# Mutational analysis of a minibinder against an OmpA family protein

A tyrosine projects from a helix at the binding site of this target, an OmpA family protein from Betaproteobacteria. The same helix presents an arginine and small hydrophobic side chains, and an exposed β-strand edge runs alongside it.

Target sequence: MTPGDEIRGVASASPSPSNDLADKVKGLNLEVVIAVGHTDSVGSDAYNEKLSVKRSEAVKAYLADKGIDASKIYTEGKGEKQPVADNKSADGRAQNRRVEIEVVGTRAK

Starting minibinder, 89 residues: SDDDDKYVRFNLKIKIPDPNAIPMVFLRTGVNAEVKKKGDRFVGRILKKNLPKEFKEKGKRVPVFVLFEQDGKLLANEVFFKRKKDDDD

Predicted complex (target, then binder):
């Protein structure tokens, strides 16, 4: 079964979000963010290269909307060439459909 | 509740290294899902009006990113949910 079955009927008050990510970037002098997109092995190499770039660009757009300077966010797509899990299993393919994000910075003075 | 018709809802069964963290979940367009923890899973919802045009059709698979921290890096997995045919526009 794939993750993420739809469930109806739960109204939620917005809970206090985790403060963990905001705390980690607080006080950083941010130098660069690198977003590298990846795919599973389904589809052609050319298709997956384009898809991996689209994934990293979507993540860049999200981070920029959250206040990270877009000029410091670099994107790259690796297509299907760097799997982290077995492409012969559905679970492995799900793990390969990813963007890896590295945040590089120093403590602000 | 009467606001059920306004949202597309989904479950995430993901293991996050920090058990107290709530992952950020968003569409390729940057639209956020509201997310909360329910036991060992996360439940998300997105306003139907905020779905991109290409995913408004019933039966379409809707891709979402699930963003969390692992080993000092941020990782965004893309998972897919299928809209049920009886969701209203």
């Amino acid at each position: 079964m794939t993750p993420g079955d739809e469930i109806r009927g739960v109204a939620s008050a917005s809970p206090s979000p985790s403060n963990d990510l905001a705390d980690k970037v607080k006080g950083l002098n941010l130098e660069v963010v690198i977003a590298v997109g990846h795919t599973d092995s389904v589809g052609s190499d050319a298709y997956n290269e384009k898809l991996s770039v689209k994934r990293s660009e979507a993540v860049k757009a999200y981070l920029a909307d959250k206040g990270i300077d877009a000029s410091k966010i670099y994107t790259e797509g690796k297509g299907e060439k760097q799997p982290v899990a077995d492409n012969k299993s559905a679970d492995g393919r799900a793990q390969n459909r990813r963007v890896e994000i590295e945040v590089v910075g120093t403590r602000a003075k | 509740s009467d606001d059920d018709d306004k949202y597309v809802r989904f479950n995430l069964k993901i293991k996050i290294p920090d058990p107290n963290a709530i992952p950020m979940v968003f569409l390729r367009t940057g639209v956020n899902a509201e997310v909360k923890k329910k036991g060992d899973r996360f439940v998300g919802r997105i306003l139907k009006k905020n779905l991109p045009k290409e995913f408004k059709e019933k039966g379409k698979r809707v891709p979402v990113f699930v963003l969390f921290e692992q080993d000092g890096k941020l990782l965004a997995n893309e998972v897919f949910f299928k809209r049920k045919k009886d969701d209203d526009d």

All structures and rankings here are computed predictions, with no affinity measurement behind them.

In the starting model, binder L74, A76 and E78 on strand 6 form backbone hydrogen bonds with target I101, V99 and R97. Binder M24, F26, N32 and F65 meet the helix carrying target R55, A58, V59 and Y62. Each candidate is made from and compared with the current lead, initially the starting design.

## 1. F65L and L74K

The candidate carrying F65L and L74K ranks far worse and has no reliable binding pose. In the current lead, binder F65 covers target R55, A58 and V59, while L74 lies against target L21 and I101. Leucine offers less surface than the ring, and lysine brings charge into a hydrophobic contact. Either could be responsible.

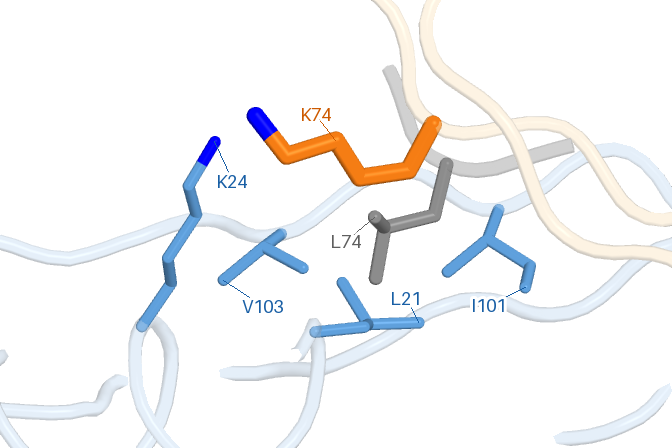
L74K near target L21, K24, I101 and V103, with the old side chain in gray, the new one in orange and target residues in blue. Only one of the repeated predictions is pictured each time, with dashes for its possible hydrogen bonds; a bond that most other predictions lack is treated as absent in the text.

## 2. E78G and K82R

With E78G and K82R, predicted affinity decreases sharply and the binder's placement becomes uncertain. Binder E78 forms a salt bridge with target R55, whereas K82 has no lasting target contact. Glycine removes the carboxylate and may loosen the paired strand, making E78G the likelier cause.

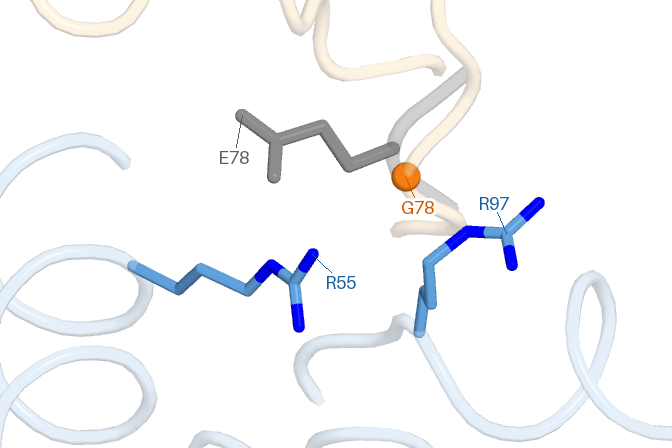
E78G near target R55 and R97, with the candidate overlaid on the earlier pose.

## 3. K36R

K36R leaves the ranking essentially unchanged, and the current lead stays. Binder K36 rests against target S12; the arginine finds no stable partner, and the pose shifts. The S12 contact therefore appears to contribute little.

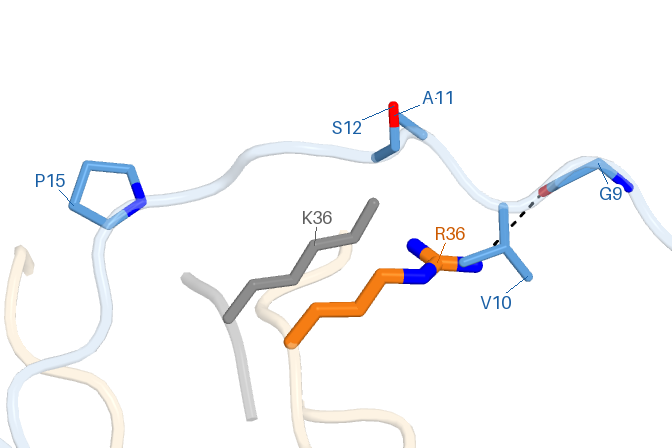
K36R beside target G9, V10, A11, S12 and P15.

## 4. A76M and E78Y

Combining A76M with E78Y gives a candidate that ranks far worse, with no dependable model of the complex. Both original residues hydrogen-bond to the target strand through their backbones. Methionine may crowd that pairing, and tyrosine cannot replace the salt bridge to target R55. The two effects are not separated.

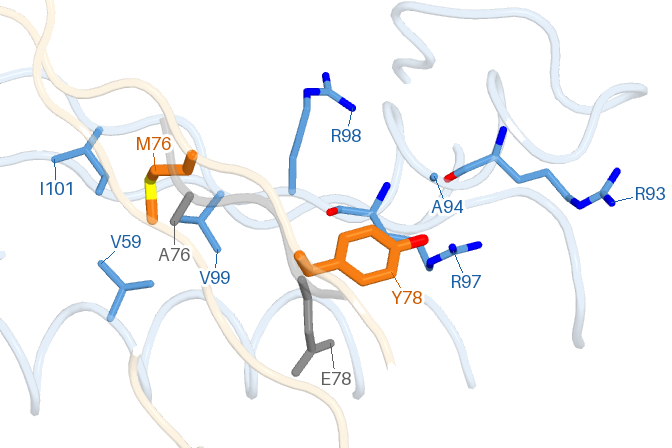
A76M and E78Y overlaid on the earlier pose, near target V59, R93, A94, R97, R98, V99 and I101.

## 5. F65K

F65K alone causes a large decrease in predicted affinity, and no well-defined pose remains. It exchanges the ring covering target R55, A58 and V59 for a flexible, positive side chain. Lysine probably suits neither the nonpolar patch nor the neighboring arginine.

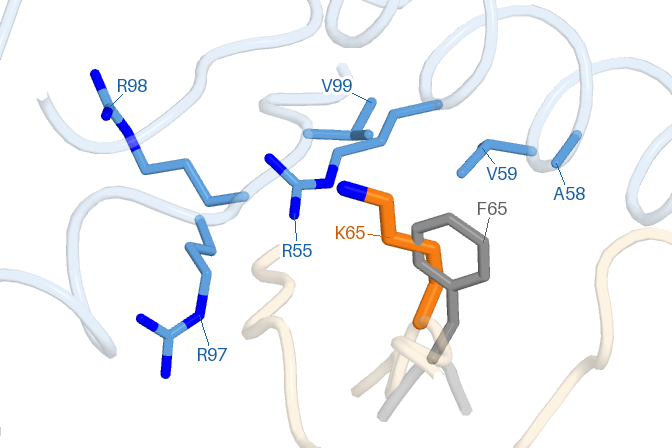
F65K overlaid on the earlier pose, near target R55, A58, V59 and R97 to V99.

## 6. R28G and N77Y

The pair R28G and N77Y ranks far worse and cannot be placed reliably on the target. Binder R28 sits close to the like charge of target R55, and N77 only grazes target A94, Q95, R97 and R98. Any relief of repulsion is apparently outweighed, perhaps by a more flexible loop or by the bulk of tyrosine.

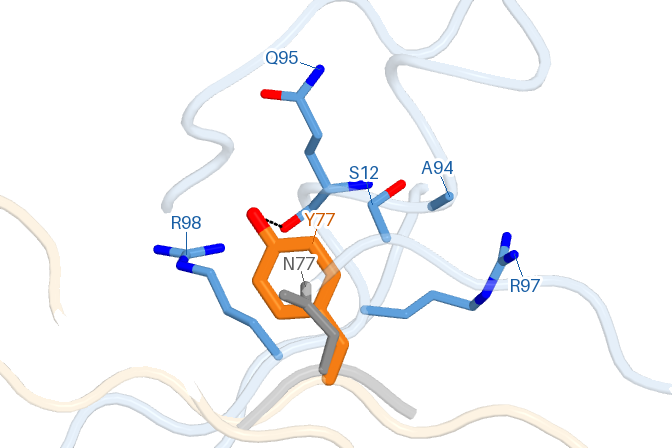
N77Y near target S12, A94, Q95, R97 and R98.

## 7. A76V

Predicted affinity decreases with A76V. The valine keeps the backbone hydrogen bond to target V99 and adds contact with target V59. The pose shifts, and binder N77 gains a hydrogen bond to the backbone of target Q95. These additions bring no net benefit, suggesting that the paired strands fit better with a small side chain here.

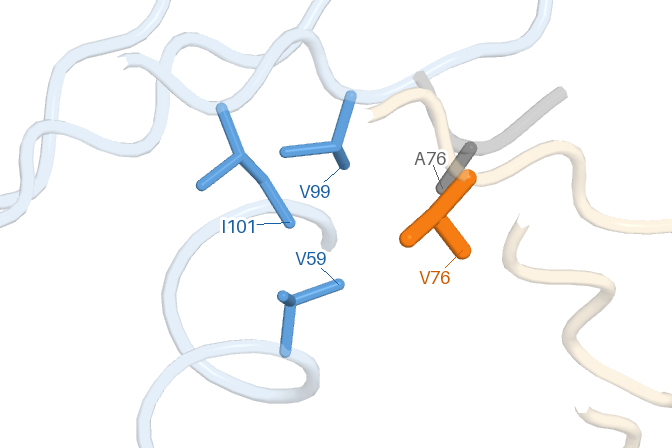
A76V beside target V59, V99 and I101.

## 8. N77Q

N77Q ranks far better and becomes the current lead. Where asparagine only brushes the target, glutamine hydrogen-bonds to the backbone of target A94. Its extra methylene plausibly gives the amide the necessary reach. The pose also shifts and brings binder I22 against target P17, so the new bond may not explain the whole gain.

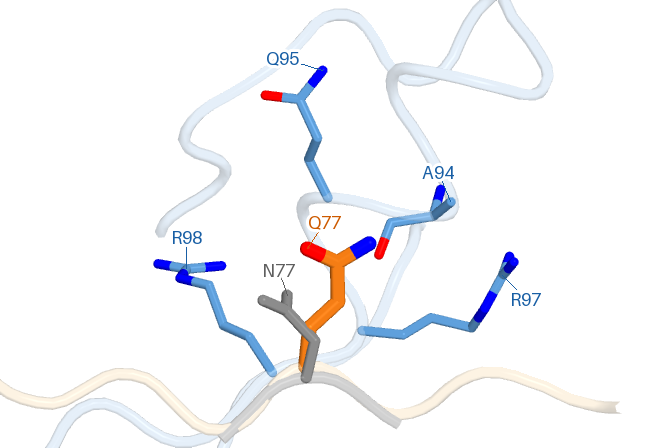
N77Q beside target A94, Q95, R97 and R98.

## 9. V66A and L75I

Adding V66A and L75I increases predicted affinity, and both mutations join N77Q in the current lead. Binder position 66 has no persistent target contact before or after. L75 lies against target R98 and E100, while I75 retains only the E100 contact. In the shifted pose, binder K73 forms a salt bridge with E100 and Q77 settles against target A94. Isoleucine's preference for β-strands may help, but neither mutation is tested alone.

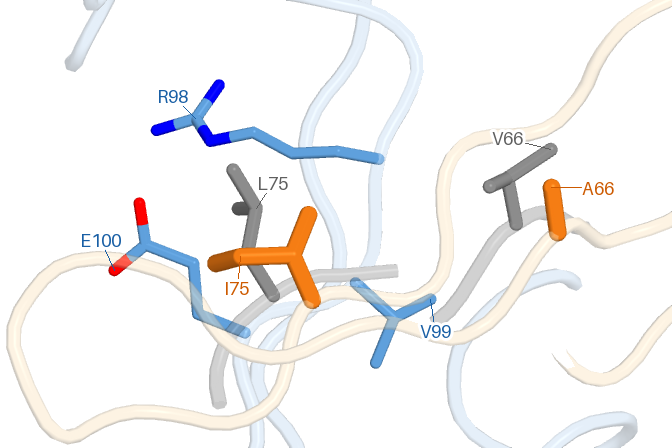
L75I and V66A, with target R98, V99 and E100.

## 10. I22S and F80Q

The candidate with I22S and F80Q ranks worse. In the current lead, binder I22 lightly touches target N19, and F80 skims target R97. Neither polar replacement holds a target contact. Such marginal contacts explain the result poorly, and an effect on the binder's own fold is possible.

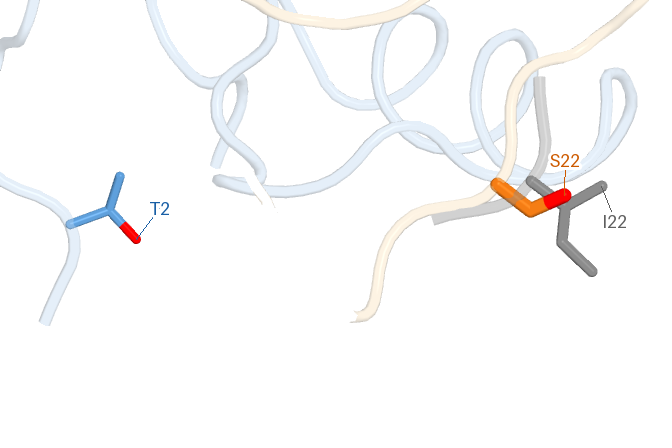
I22S with target T2.

## 11. N32A and N50D

N32A with N50D lowers predicted affinity. Binder N32 hydrogen-bonds to target Y62, which alanine can only graze, and position 50 makes no regular target contact in either form. Binder K73 also loses its salt bridge to target E100, and E78 no longer lies closely against target R55. The missing bond to Y62 is a reasonable explanation, although N50D may contribute.

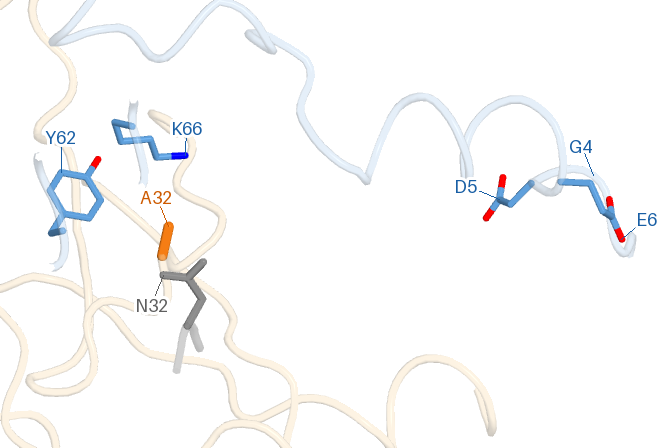
N32A near target G4, D5, E6, Y62 and K66.

## 12. F26L and F68R

A large drop in rank follows F26L and F68R. Leucine still contacts target Y62, as F26 does, but the hydrogen bond from binder N32 to Y62 disappears. Binder F65 gains contact with target V99, and E78 with target R97. Position 68 engages the target in neither form. Losing the ring beside Y62 may matter, or arginine may disturb the binder's sheet.

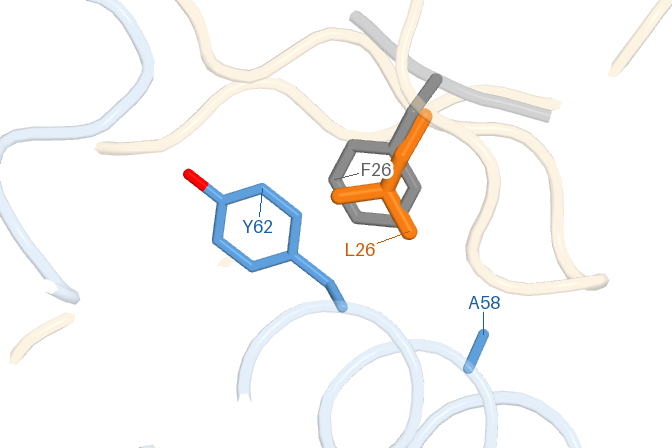
F26L beside target A58 and Y62.

## 13. P23F

P23F ranks far worse. Neither residue maintains contact with the target, yet the pose shifts. Binder M24 loses target N19, F65 loses target V59, and Q77 loses its hydrogen bond to target A94, while binder L67 gains contact with target L21. Proline restricts the backbone and probably holds this loop in a shape that supports the interface.

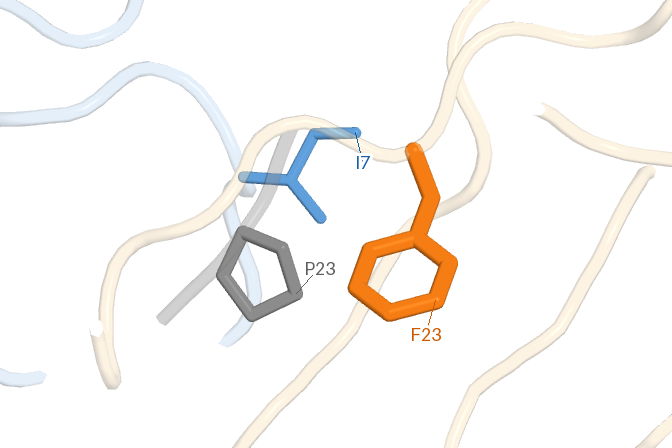
P23F near target I7, with the earlier binder overlaid on the new pose.

## 14. F65L and E78D

Together, F65L and E78D greatly decrease predicted affinity and leave the binding mode unresolved. Both are conservative mutations, but both shrink a side chain that meets target R55. Aspartate keeps the charge yet may fall short of the salt bridge, and leucine may cover A58 and V59 less fully. Their individual contributions are unknown.

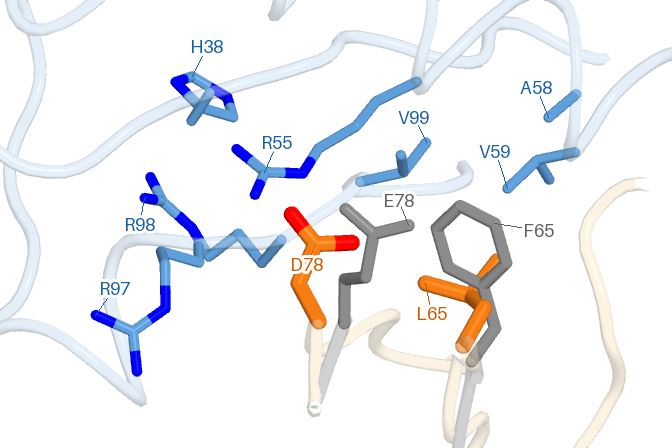
E78D and F65L overlaid on the earlier pose, near target H38, R55, A58, V59 and R97 to V99.

## 15. K56R

The ranking is about the same with K56R, which is not carried forward. This binder loop position keeps its positive charge and remains without a consistent target contact. Elsewhere, binder M24 trades contact with target N19 for L21, with little apparent consequence.

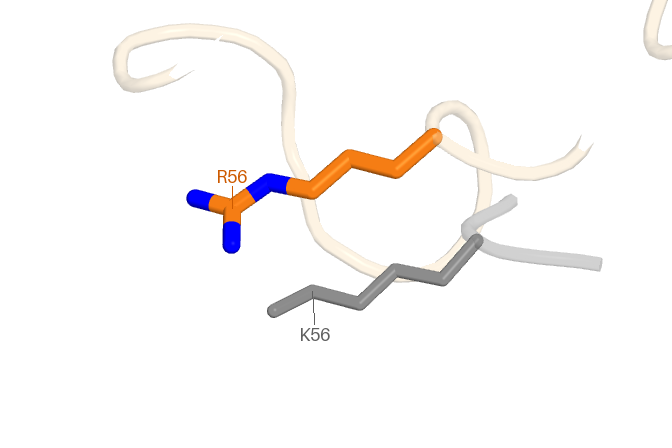
K56R, with no target residue close enough to be drawn.

## 16. A21L and G30M

A21L plus G30M ranks far worse. Binder G30 just reaches target Y62, whereas methionine spreads across target A58, A61, Y62 and D65. Position 21 still lacks a stable target contact, and binder L67 gains one with target L21. The added contacts do not explain the decline. The loop may need glycine's backbone freedom, or the new leucine may be disruptive.

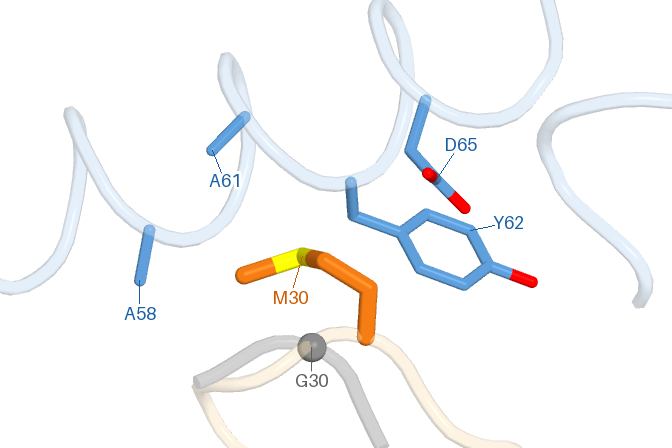
G30M beside target A58, A61, Y62 and D65.

## Final design and site preferences

The best design overall is candidate 9, which carries V66A, L75I and N77Q. It ranks far better than the starting design, and its interface is modelled with confidence.

Final sequence: SDDDDKYVRFNLKIKIPDPNAIPMVFLRTGVNAEVKKKGDRFVGRILKKNLPKEFKEKGKRVPVFALFEQDGKLIAQEVFFKRKKDDDD

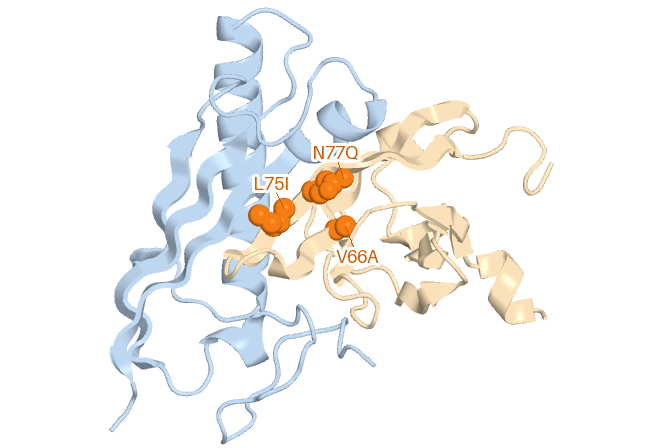
The final complex, with the target in pale blue, the binder in pale orange and side chains that differ from the start as orange spheres.

The predictions favor a binder strand that pairs with target R97, V99 and I101 through positions 78, 76 and 74. Along it, the preferred side chains are hydrophobic leucine at 74 against target L21 and I101, small alanine at 76, glutamine at 77 reaching the A94 backbone, and glutamate at 78 opposite R55. Binder I75 and K73 engage target E100, and binder K15 forms a salt bridge with target D91, although the separate value of these contacts is untested.

On the target helix, the favored arrangement places binder F65 over R55, A58 and V59, with M24, F26 and the hydrogen-bonding N32 around Y62. The predictions argue most directly against lysine at 65, extra bulk at 76 and replacing P23 with phenylalanine. Paired mutations also caution against shortening or neutralizing E78, charging position 74 and shrinking F26 or F65. Added hydrophobic contact alone is an unreliable guide, since candidates that gain it can still rank worse.